The target is a cyclic nucleotide-binding protein from Listeriaceae, or possibly one domain of it.

Target sequence: MTTITKDIDLQQILMQYHENNKYSSSMHVVNVKKGDCIWDFSSKSDMCLFNLEGIVYFEERIAVPAKEKSMLNAFLLFKNQSCDLDWLSIDENAEKKLIALSESKIMLVNKTFLNRQLENMSRSSEKYHIKSQQEMFKQLYQIKSYWMLLPAEQRVFEVIAWCITSSNTGILPNCITQEILAKLSNSSREYVNLILSKFKKQGIISLKPIVITKVI

Starting design, a 94-residue minibinder: MSKEDANRIAKRHAYANAKADRDQAEYLVNVMKEKPKTKKNKKALKLTEKALKRFDNYLKQMKKAKAFEEAQKIIQKIDKGLDELKDEFHKILN

Here is the predicted structure of the unmutated complex.
Amino acid sequence: MTTITKDIDLQQILMQYHENNKYSSSMHVVNVKKGDCIWDFSSKSDMCLFNLEGIVYFEERIAVPAKEKSMLNAFLLFKNQSCDLDWLSIDENAEKKLIALSESKIMLVNKTFLNRQLENMSRSSEKYHIKSQQEMFKQLYQIKSYWMLLPAEQRVFEVIAWCITSSNTGILPNCITQEILAKLSNSSREYVNLILSKFKKQGIISLKPIVITKVI
Amino acid sequence: MSKEDANRIAKRHAYANAKADRDQAEYLVNVMKEKPKTKKNKKALKLTEKALKRFDNYLKQMKKAKAFEEAQKIIQKIDKGLDELKDEFHKILN
Repeated sequence: MTTITKDIDLQQILMQYHENNKYSSSMHVVNVKKGDCIWDFSSKSDMCLFNLEGIVYFEERIAVPAKEKSMLNAFLLFKNQSCDLDWLSIDENAEKKLIALSESKIMLVNKTFLNRQLENMSRSSEKYHIKSQQEMFKQLYQIKSYWMLLPAEQRVFEVIAWCITSSNTGILPNCITQEILAKLSNSSREYVNLILSKFKKQGIISLKPIVITKVI
Repeated sequence: MSKEDANRIAKRHAYANAKADRDQAEYLVNVMKEKPKTKKNKKALKLTEKALKRFDNYLKQMKKAKAFEEAQKIIQKIDKGLDELKDEFHKILN
């Protein structure tokens, strides 16, 4: 394997290690079925997740005792996205889950090992990885902050558009149900259903599957 | 929410996604510029620079697109183009 291969694509380099049975103590690839738990947050996470295939859902439920409700911090990871598992959570003590919404292929990499690999790569490869992480955090920040300012109807549409474009299939994947849309948009499932019906009547989307229609 | 607002929101998401793919091509250009100027490396650099220019043109088209469906087709072209670039890149550099 040449130095050029190491510099091109961090995900591809790590997959080549896996395919050659290298570094199994520091990284591993798992195939998970729809609904499977990918990571148990019972201990501190030293892992970075690379989503090779499928759609992965993260949720953190923060109890708000005074309101007898939980507050959701929810996010999706699409194919070819990566995230440090520690950076998904804002409350160490909150109940968390990371599950596969669809059949998925996941690579989990120890952060100390990952950092060593980055130190051995070219400057351009290191800069690209840092930029990729910064863009992921920027996206998380925009989603969490920007959506909080929108009416629910607009939040639901923002989530739909984000999911359709990120999945790059032209449709809303079936695994992203009305319940998942509700969680991501901080709306009730019932309200999402009403909003979808309204969007259909307005000609903004069509249903089964959900697609965004041409606007005149 | 108006149809025009919906279209604008959807196009913004499409553009961001397409730009991420374009930035991956730019990364490959920068990596190849750091390499010795062998025949293989010069060929790979030239291939990657052509792809980056093509993707930049697609981003310009995406800004002018009036409907999300048009923007979505451009995303698919960039994504396919990026996959083809990676395949050709490995073929040259083996």

The site on the target includes a helix bearing Phe157, Glu158 and Thr165, the loop around Asn168, the C-terminal stretch, and a patch formed by the N-terminal residues and the helix around Tyr128. The binder meets it mainly with its first and third helices. All structures and effects described here come from a structural model, so they are plausible predictions that no measurement has verified.

## Design 1: positions 6 and 23

In the binder's first helix, Ala6 rests against target Phe157 and Ile204, and Asp23 forms a salt bridge with target Lys131. Suppose we are deciding whether to order Ala6 to Phe with Asp23 to Ile. Should we expect better or worse binding than at the start?

Prediction: Worse; modelled binding drops.

Phe6 additionally reaches target Phe199, while binder Met1 loses its hold on target Phe157, Phe199 and Gln202. Ile23 lies against target Tyr128 and Lys131 but cannot pair with a charge. Crowding out Met1, losing the salt bridge, or both could be responsible. Neither substitution is kept.

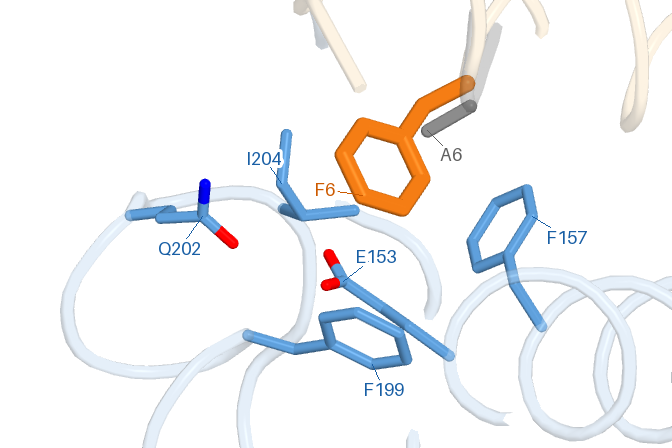
Ala6 to Phe near target Phe157, Phe199 and Ile204, with the old side chain gray, the new one orange and target residues blue. Only one of the repeated predictions is pictured each time, with dashes for its possible hydrogen bonds; some don't hold up in repeat predictions, and the text doesn't count them.

## Design 2: position 24

Binder Gln24, in the first helix, leans on target Tyr128. Would the Gln24 to Gly variant bind less well than the starting design?

Prediction: No, it is expected to bind about as well.

Glycine hardly reaches the ring, and a few contacts fade elsewhere, so the glutamine probably contributes little here. The starting design stays.

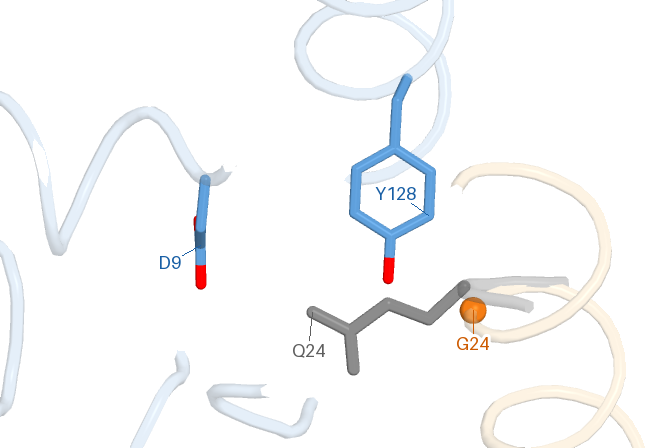
Gln24 to Gly, with target Asp9 and Tyr128.

## Design 3: positions 1 and 13

Binder Met1 touches target Phe157 and Phe199, and its backbone hydrogen-bonds to Gln202. Binder His13, in the first helix, hydrogen-bonds to target Glu158 and nestles against Ala161, Trp162 and Thr165. Where does Met1 to His with His13 to Ile land relative to the start?

Prediction: Far below it in computed binding.

The model cannot place this binder reliably, so its new contacts are unknown. Isoleucine cannot make histidine's hydrogen bond, and histidine may suit the aromatic patch less than methionine does, but this design cannot separate the effects. Both substitutions are dropped.

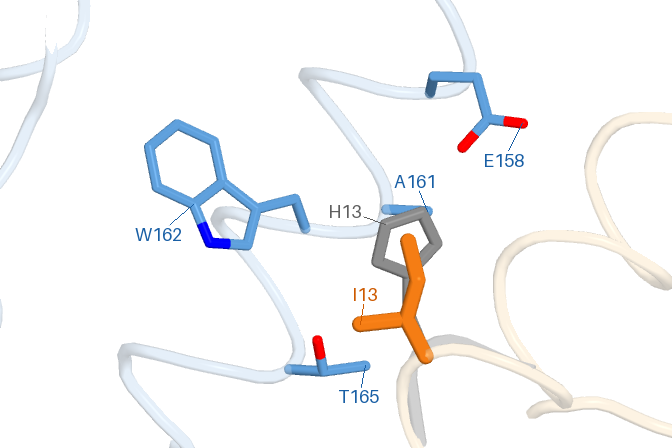
His13 to Ile, overlaid on the earlier design's pose, with target Glu158, Ala161, Trp162 and Thr165.

## Design 4: position 72

Gln72, in the binder's third helix, hydrogen-bonds to target Asn168 and touches Gly170. True or false: Gln72 to Phe changes binding very little.

Prediction: False; binding improves in the model.

Phe72 lies along target Asn168, Thr169 and Gly170. A glycine leaves a loop's backbone accessible, and covering it with a flat ring plausibly outweighs an exposed hydrogen bond. This becomes the best design so far.

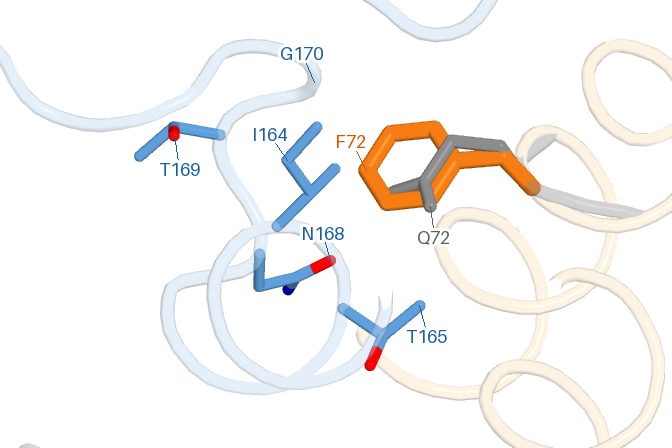
Gln72 to Phe beside target Asn168, Thr169 and Gly170.

## Design 5: position 32

Binder Met32, late in the first helix, now touches target Ile4. Is Met32 to Leu an upgrade or a downgrade?

Prediction: Neither; predicted binding moves sideways.

Leu32 finds no lasting partner on the target, which suggests that the Ile4 contact is dispensable. Met32 stays.

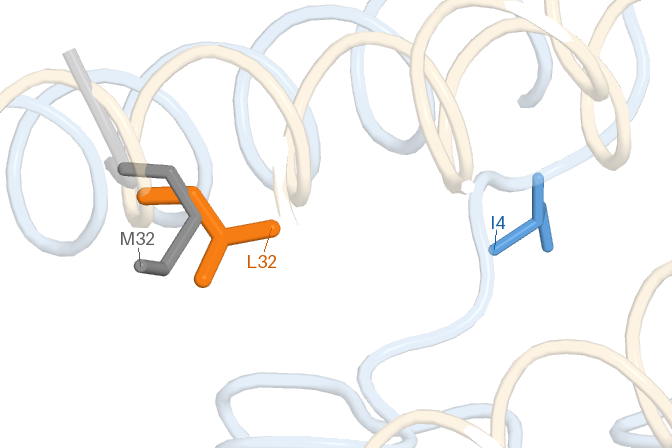
Met32 to Leu, with target Ile4.

## Design 6: position 13

Binder His13 still bonds to target Glu158 and sits against Ala161, Trp162 and Thr165. Does His13 to Lys strengthen the binder's hold?

Prediction: No, computed binding gets much weaker.

No dependable bound arrangement emerges. Although lysine could in principle pair with the glutamate, the site probably needs histidine's combination of a compact ring and hydrogen bonding. That reading also fits the design containing Ile13. His13 is retained.

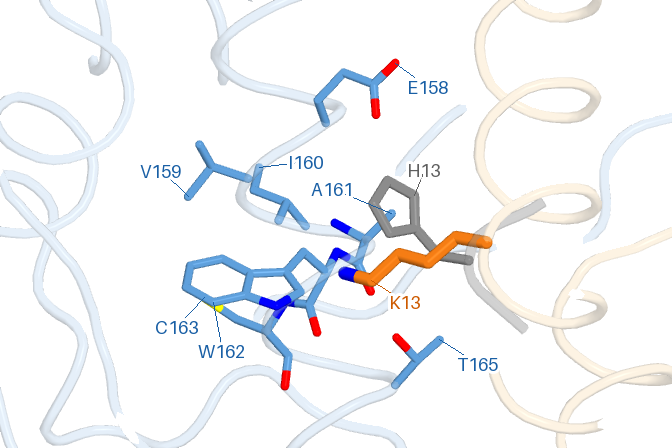
His13 to Lys, overlaid on the earlier design's pose, with target Glu158, Ala161, Trp162 and Thr165.

## Design 7: position 3

Binder Lys3, early in the first helix, hydrogen-bonds to the backbone of target Gln202 and touches Val215. If we order Lys3 to Gln, should we expect better or worse binding than with the best design so far?

Prediction: Neither, it is modelled as about the same.

Gln3 keeps the Val215 contact without the hydrogen bond, so the bond and the charge both appear optional. The substitution is not carried forward.

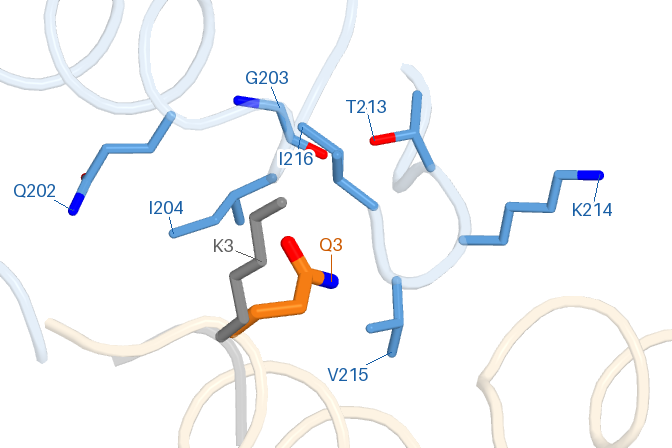
Lys3 to Gln near target Gln202 and Val215.

## Design 8: position 66

Lys66 sits in a binder loop and makes no consistent contact with the target. Would the Lys66 to Arg variant bind less well than the best design so far?

Prediction: No, about as well, according to the model.

Arg66 also stays clear of the target. Exchanging positive side chains outside the interface presumably changes little, and Lys66 remains.

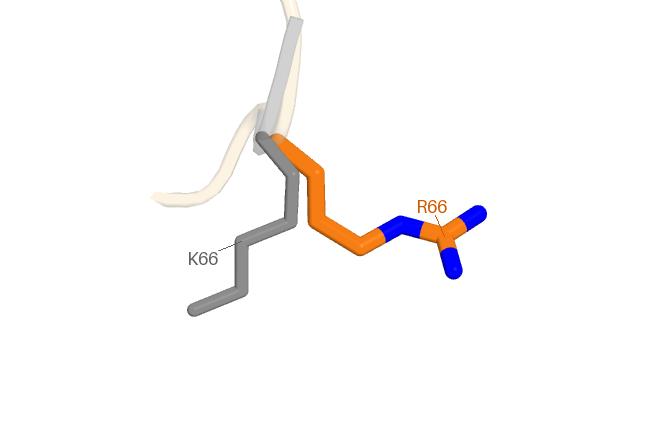
Lys66 to Arg, with no target residue near enough to draw.

## Design 9: position 89

Binder Phe89, late in the third helix, rests on target Ile4 and Ile8. Where does Phe89 to Tyr land relative to the best design so far?

Prediction: On par in predicted binding.

Tyr89 instead touches target Asp7 and hydrogen-bonds to it, while binder Leu28 and Met32 lose their contacts with the two isoleucines. The polar gain may offset the nonpolar losses. The best design so far is unchanged.

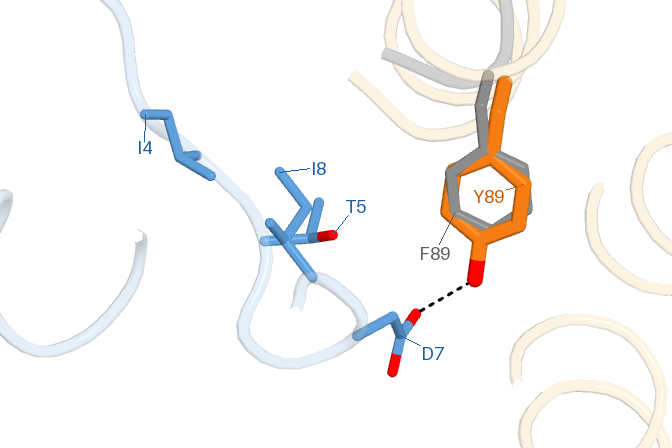
Phe89 to Tyr, with target Ile4, Asp7 and Ile8.

## Design 10: position 75

Binder Ile75, in the third helix, only grazes target Thr165 and Asn168. True or false: Ile75 to Tyr makes little difference to binding.

Prediction: False; binding is expected to improve.

Tyr75 presses against target Asn168 and hydrogen-bonds to the backbone of Thr165, a residue that binder Phe72 now also touches. The longer side chain seems to span a gap and bring a hydroxyl to a polar surface. Tyr75 is carried forward with Phe72.

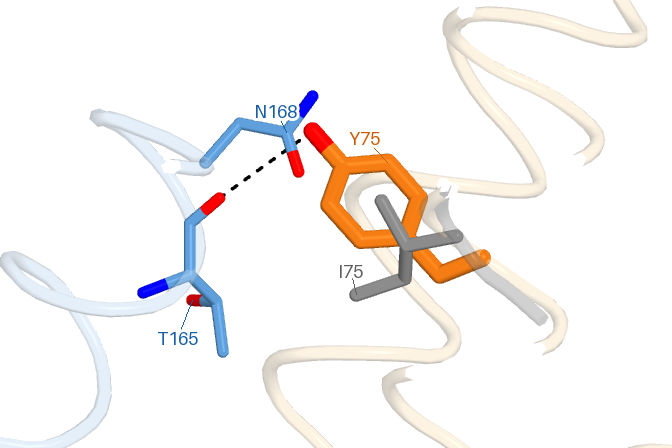
Ile75 to Tyr beside target Thr165 and Asn168.

## Design 11: position 79

One turn along, binder Asp79 touches target Asn168 and hydrogen-bonds to it. Is Asp79 to Glu an upgrade or a downgrade?

Prediction: Neither; the model sees a sideways move.

Glu79 makes the same contacts, so the position apparently accepts either length of acidic side chain. Asp79 stays.

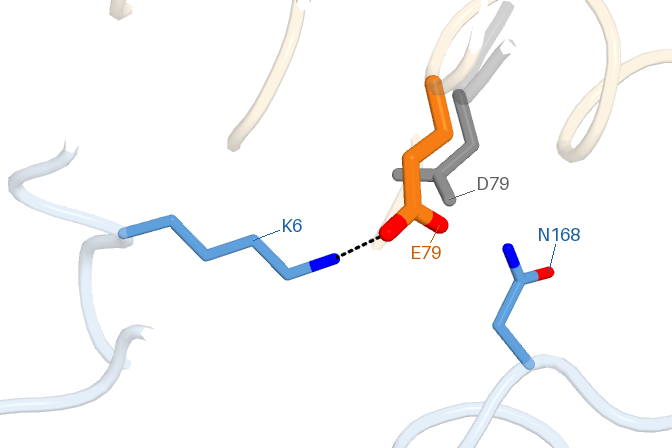
Asp79 to Glu, with target Lys6 and Asn168.

## Design 12: positions 69 and 89

At opposite ends of the binder's third helix, Glu69 lies against target Lys214 and Phe89 against target Ile8. Does Glu69 to Gln with Phe89 to Tyr strengthen the binder's hold?

Prediction: Yes, the pair strengthens computed binding.

Gln69 keeps its contact and adds hydrogen bonds to the backbone of target Ile212 and Thr213, whereas Tyr89 merely brushes target Asp9. An amide can donate hydrogen bonds to backbone carbonyls, which a carboxylate cannot. Gln69 is the likelier contributor, since Tyr89 alone makes little difference, although that comparison comes from a binder lacking Tyr75. Both substitutions are kept.

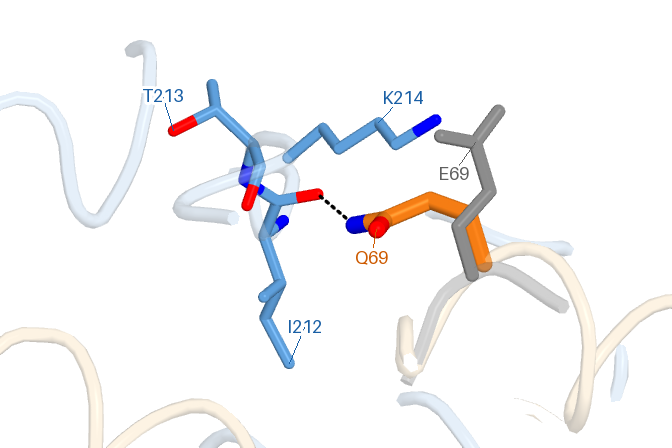
Glu69 to Gln beside target Ile212, Thr213 and Lys214.

## Design 13: position 24

Binder Gln24 now touches target Ile8 and hydrogen-bonds to target Tyr128 and the Lys6 backbone. Before ordering Gln24 to Tyr, should we expect better or worse binding than with the best design so far?

Prediction: Neither, predicted binding is much the same.

Tyr24 lies against target Tyr128 and bonds to Asp9. Meanwhile, binder Tyr27 loses its own bond to that aspartate, and binder Asp21 loses a salt bridge with target Lys6. This looks like an even exchange, and Gln24 remains.

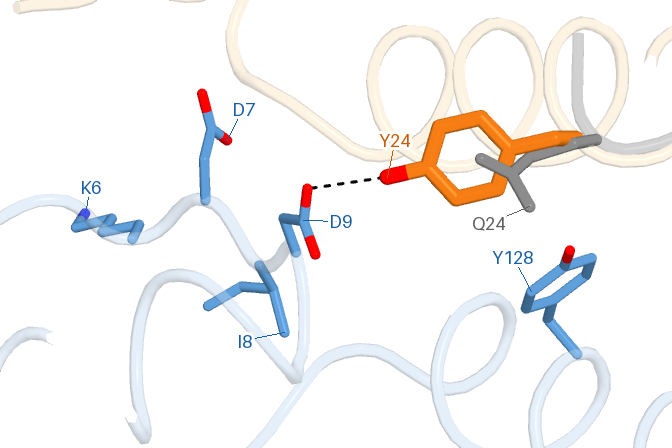
Gln24 to Tyr, with target Lys6, Ile8, Asp9 and Tyr128.

## Design 14: position 12

Binder Arg12, in the first helix, forms a salt bridge with target Glu158. Would the Arg12 to His variant bind less well than the best design so far?

Prediction: No, it is modelled to bind about as well.

His12 gives up the bridge and just skims the target's Met1. The charge pair may be worth little because water competes for it, or because binder His13 already engages the glutamate. Arg12 stays.

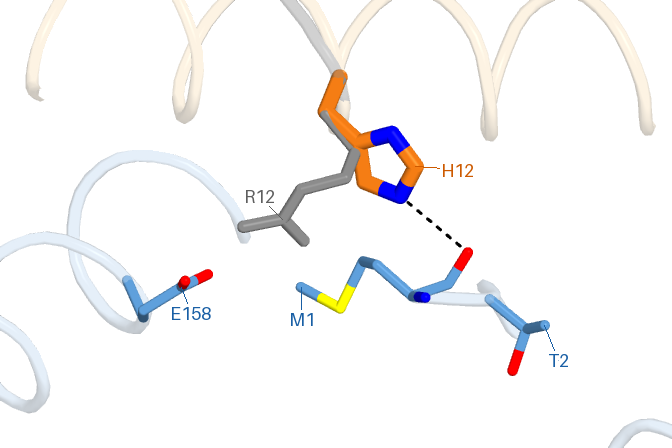
Arg12 to His, with target Met1, Thr2 and Glu158.

## Design 15: positions 69 and 72

Binder Gln69 bonds to the backbone of target Ile212 and Thr213 and touches Lys214. Binder Phe72 covers target Thr165, Asn168 and Gly170. Where does Gln69 to Glu with Phe72 to Leu land relative to the best design so far?

Prediction: Below it in computed binding.

Glu69 bonds to the backbone of target Lys214 instead, and Leu72 scarcely reaches target Gly170. The result fits the apparent value of both the amide and the ring, but does not show how the loss divides between them. Neither substitution is kept.

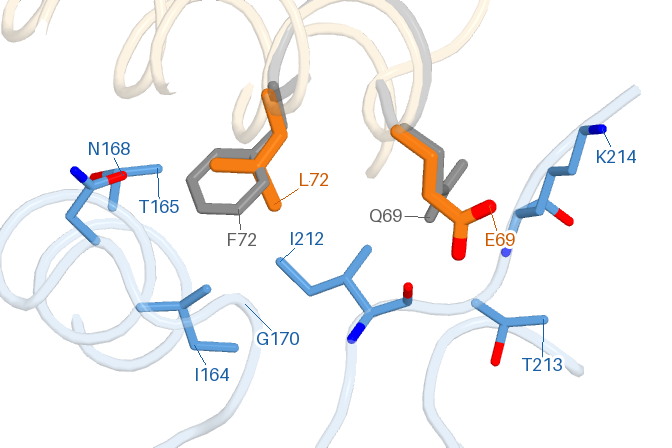
Gln69 to Glu and Phe72 to Leu, with target Thr165, Asn168, Gly170 and Ile212 through Lys214.

## Design 16: position 86

Binder Lys86, in the third helix, leans on target Ile8. True or false: Lys86 to Val changes binding very little.

Prediction: True, as modelled.

Val86 touches target Ile8 and Gln12, while some contacts come and go elsewhere. A small nonpolar side chain can apparently stand in for lysine's hydrocarbon stem. Lys86 is retained.

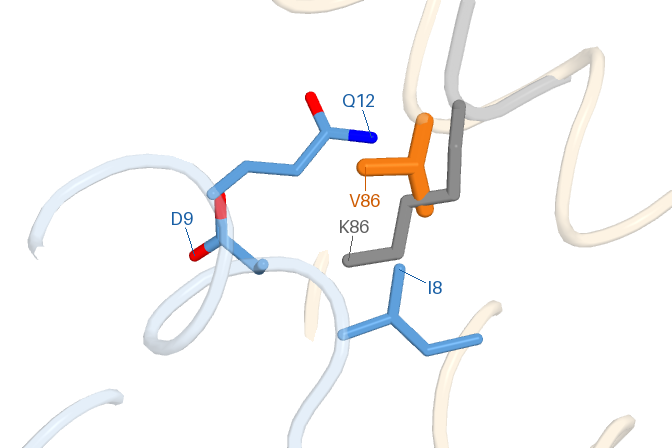
Lys86 to Val, with target Ile8, Asp9 and Gln12.

## What the target wants

The best design overall is Design 12, which is predicted to bind far better than the start and has a confidently modelled interface. It carries Glu69 to Gln, Gln72 to Phe, Ile75 to Tyr and Phe89 to Tyr.

Final sequence: MSKEDANRIAKRHAYANAKADRDQAEYLVNVMKEKPKTKKNKKALKLTEKALKRFDNYLKQMKKAKAFQEAFKIYQKIDKGLDELKDEYHKILN

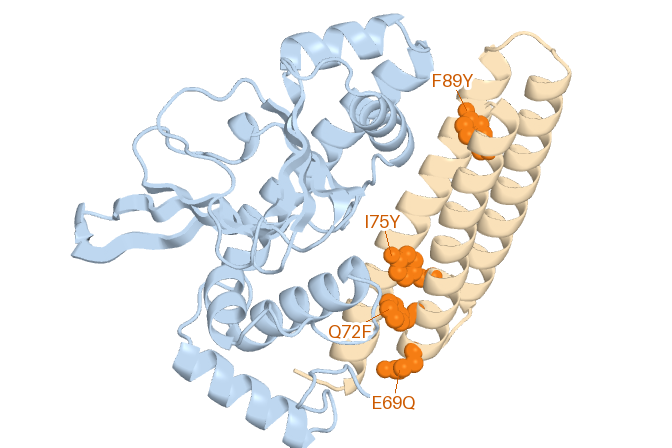
The whole final complex, with the target pale blue, the binder pale orange and side chains that differ from the start as orange spheres.

On the binder's first helix, the predictions favor histidine at 13, seated against target Glu158, Ala161, Trp162 and Thr165. Binder Met1, Ala6, Ile9 and Ala10 surround target Phe157, and binder Tyr27 covers the patch around target Tyr128, although none of these is tested alone.

On the third helix, they favor an aromatic ring at 72 over target Asn168 and Gly170, and probably an amide at 69 facing the target's C-terminal backbone. They also favor tyrosine at 75 against target Asn168. Its hydrogen bond shifts to target Lys6 in the final model, so reach may matter more than a particular partner. Binder positions 3, 12, 24, 32, 66, 79, 86 and 89 tolerate the substitutions tried.

The clearest thing to avoid is replacing His13, even with a lysine whose charge seems to suit the site. With less certainty, because each change comes paired with another, the predictions also disfavor histidine at 1, a bulky ring at 6, a nonpolar residue at 23 and a smaller side chain at 72.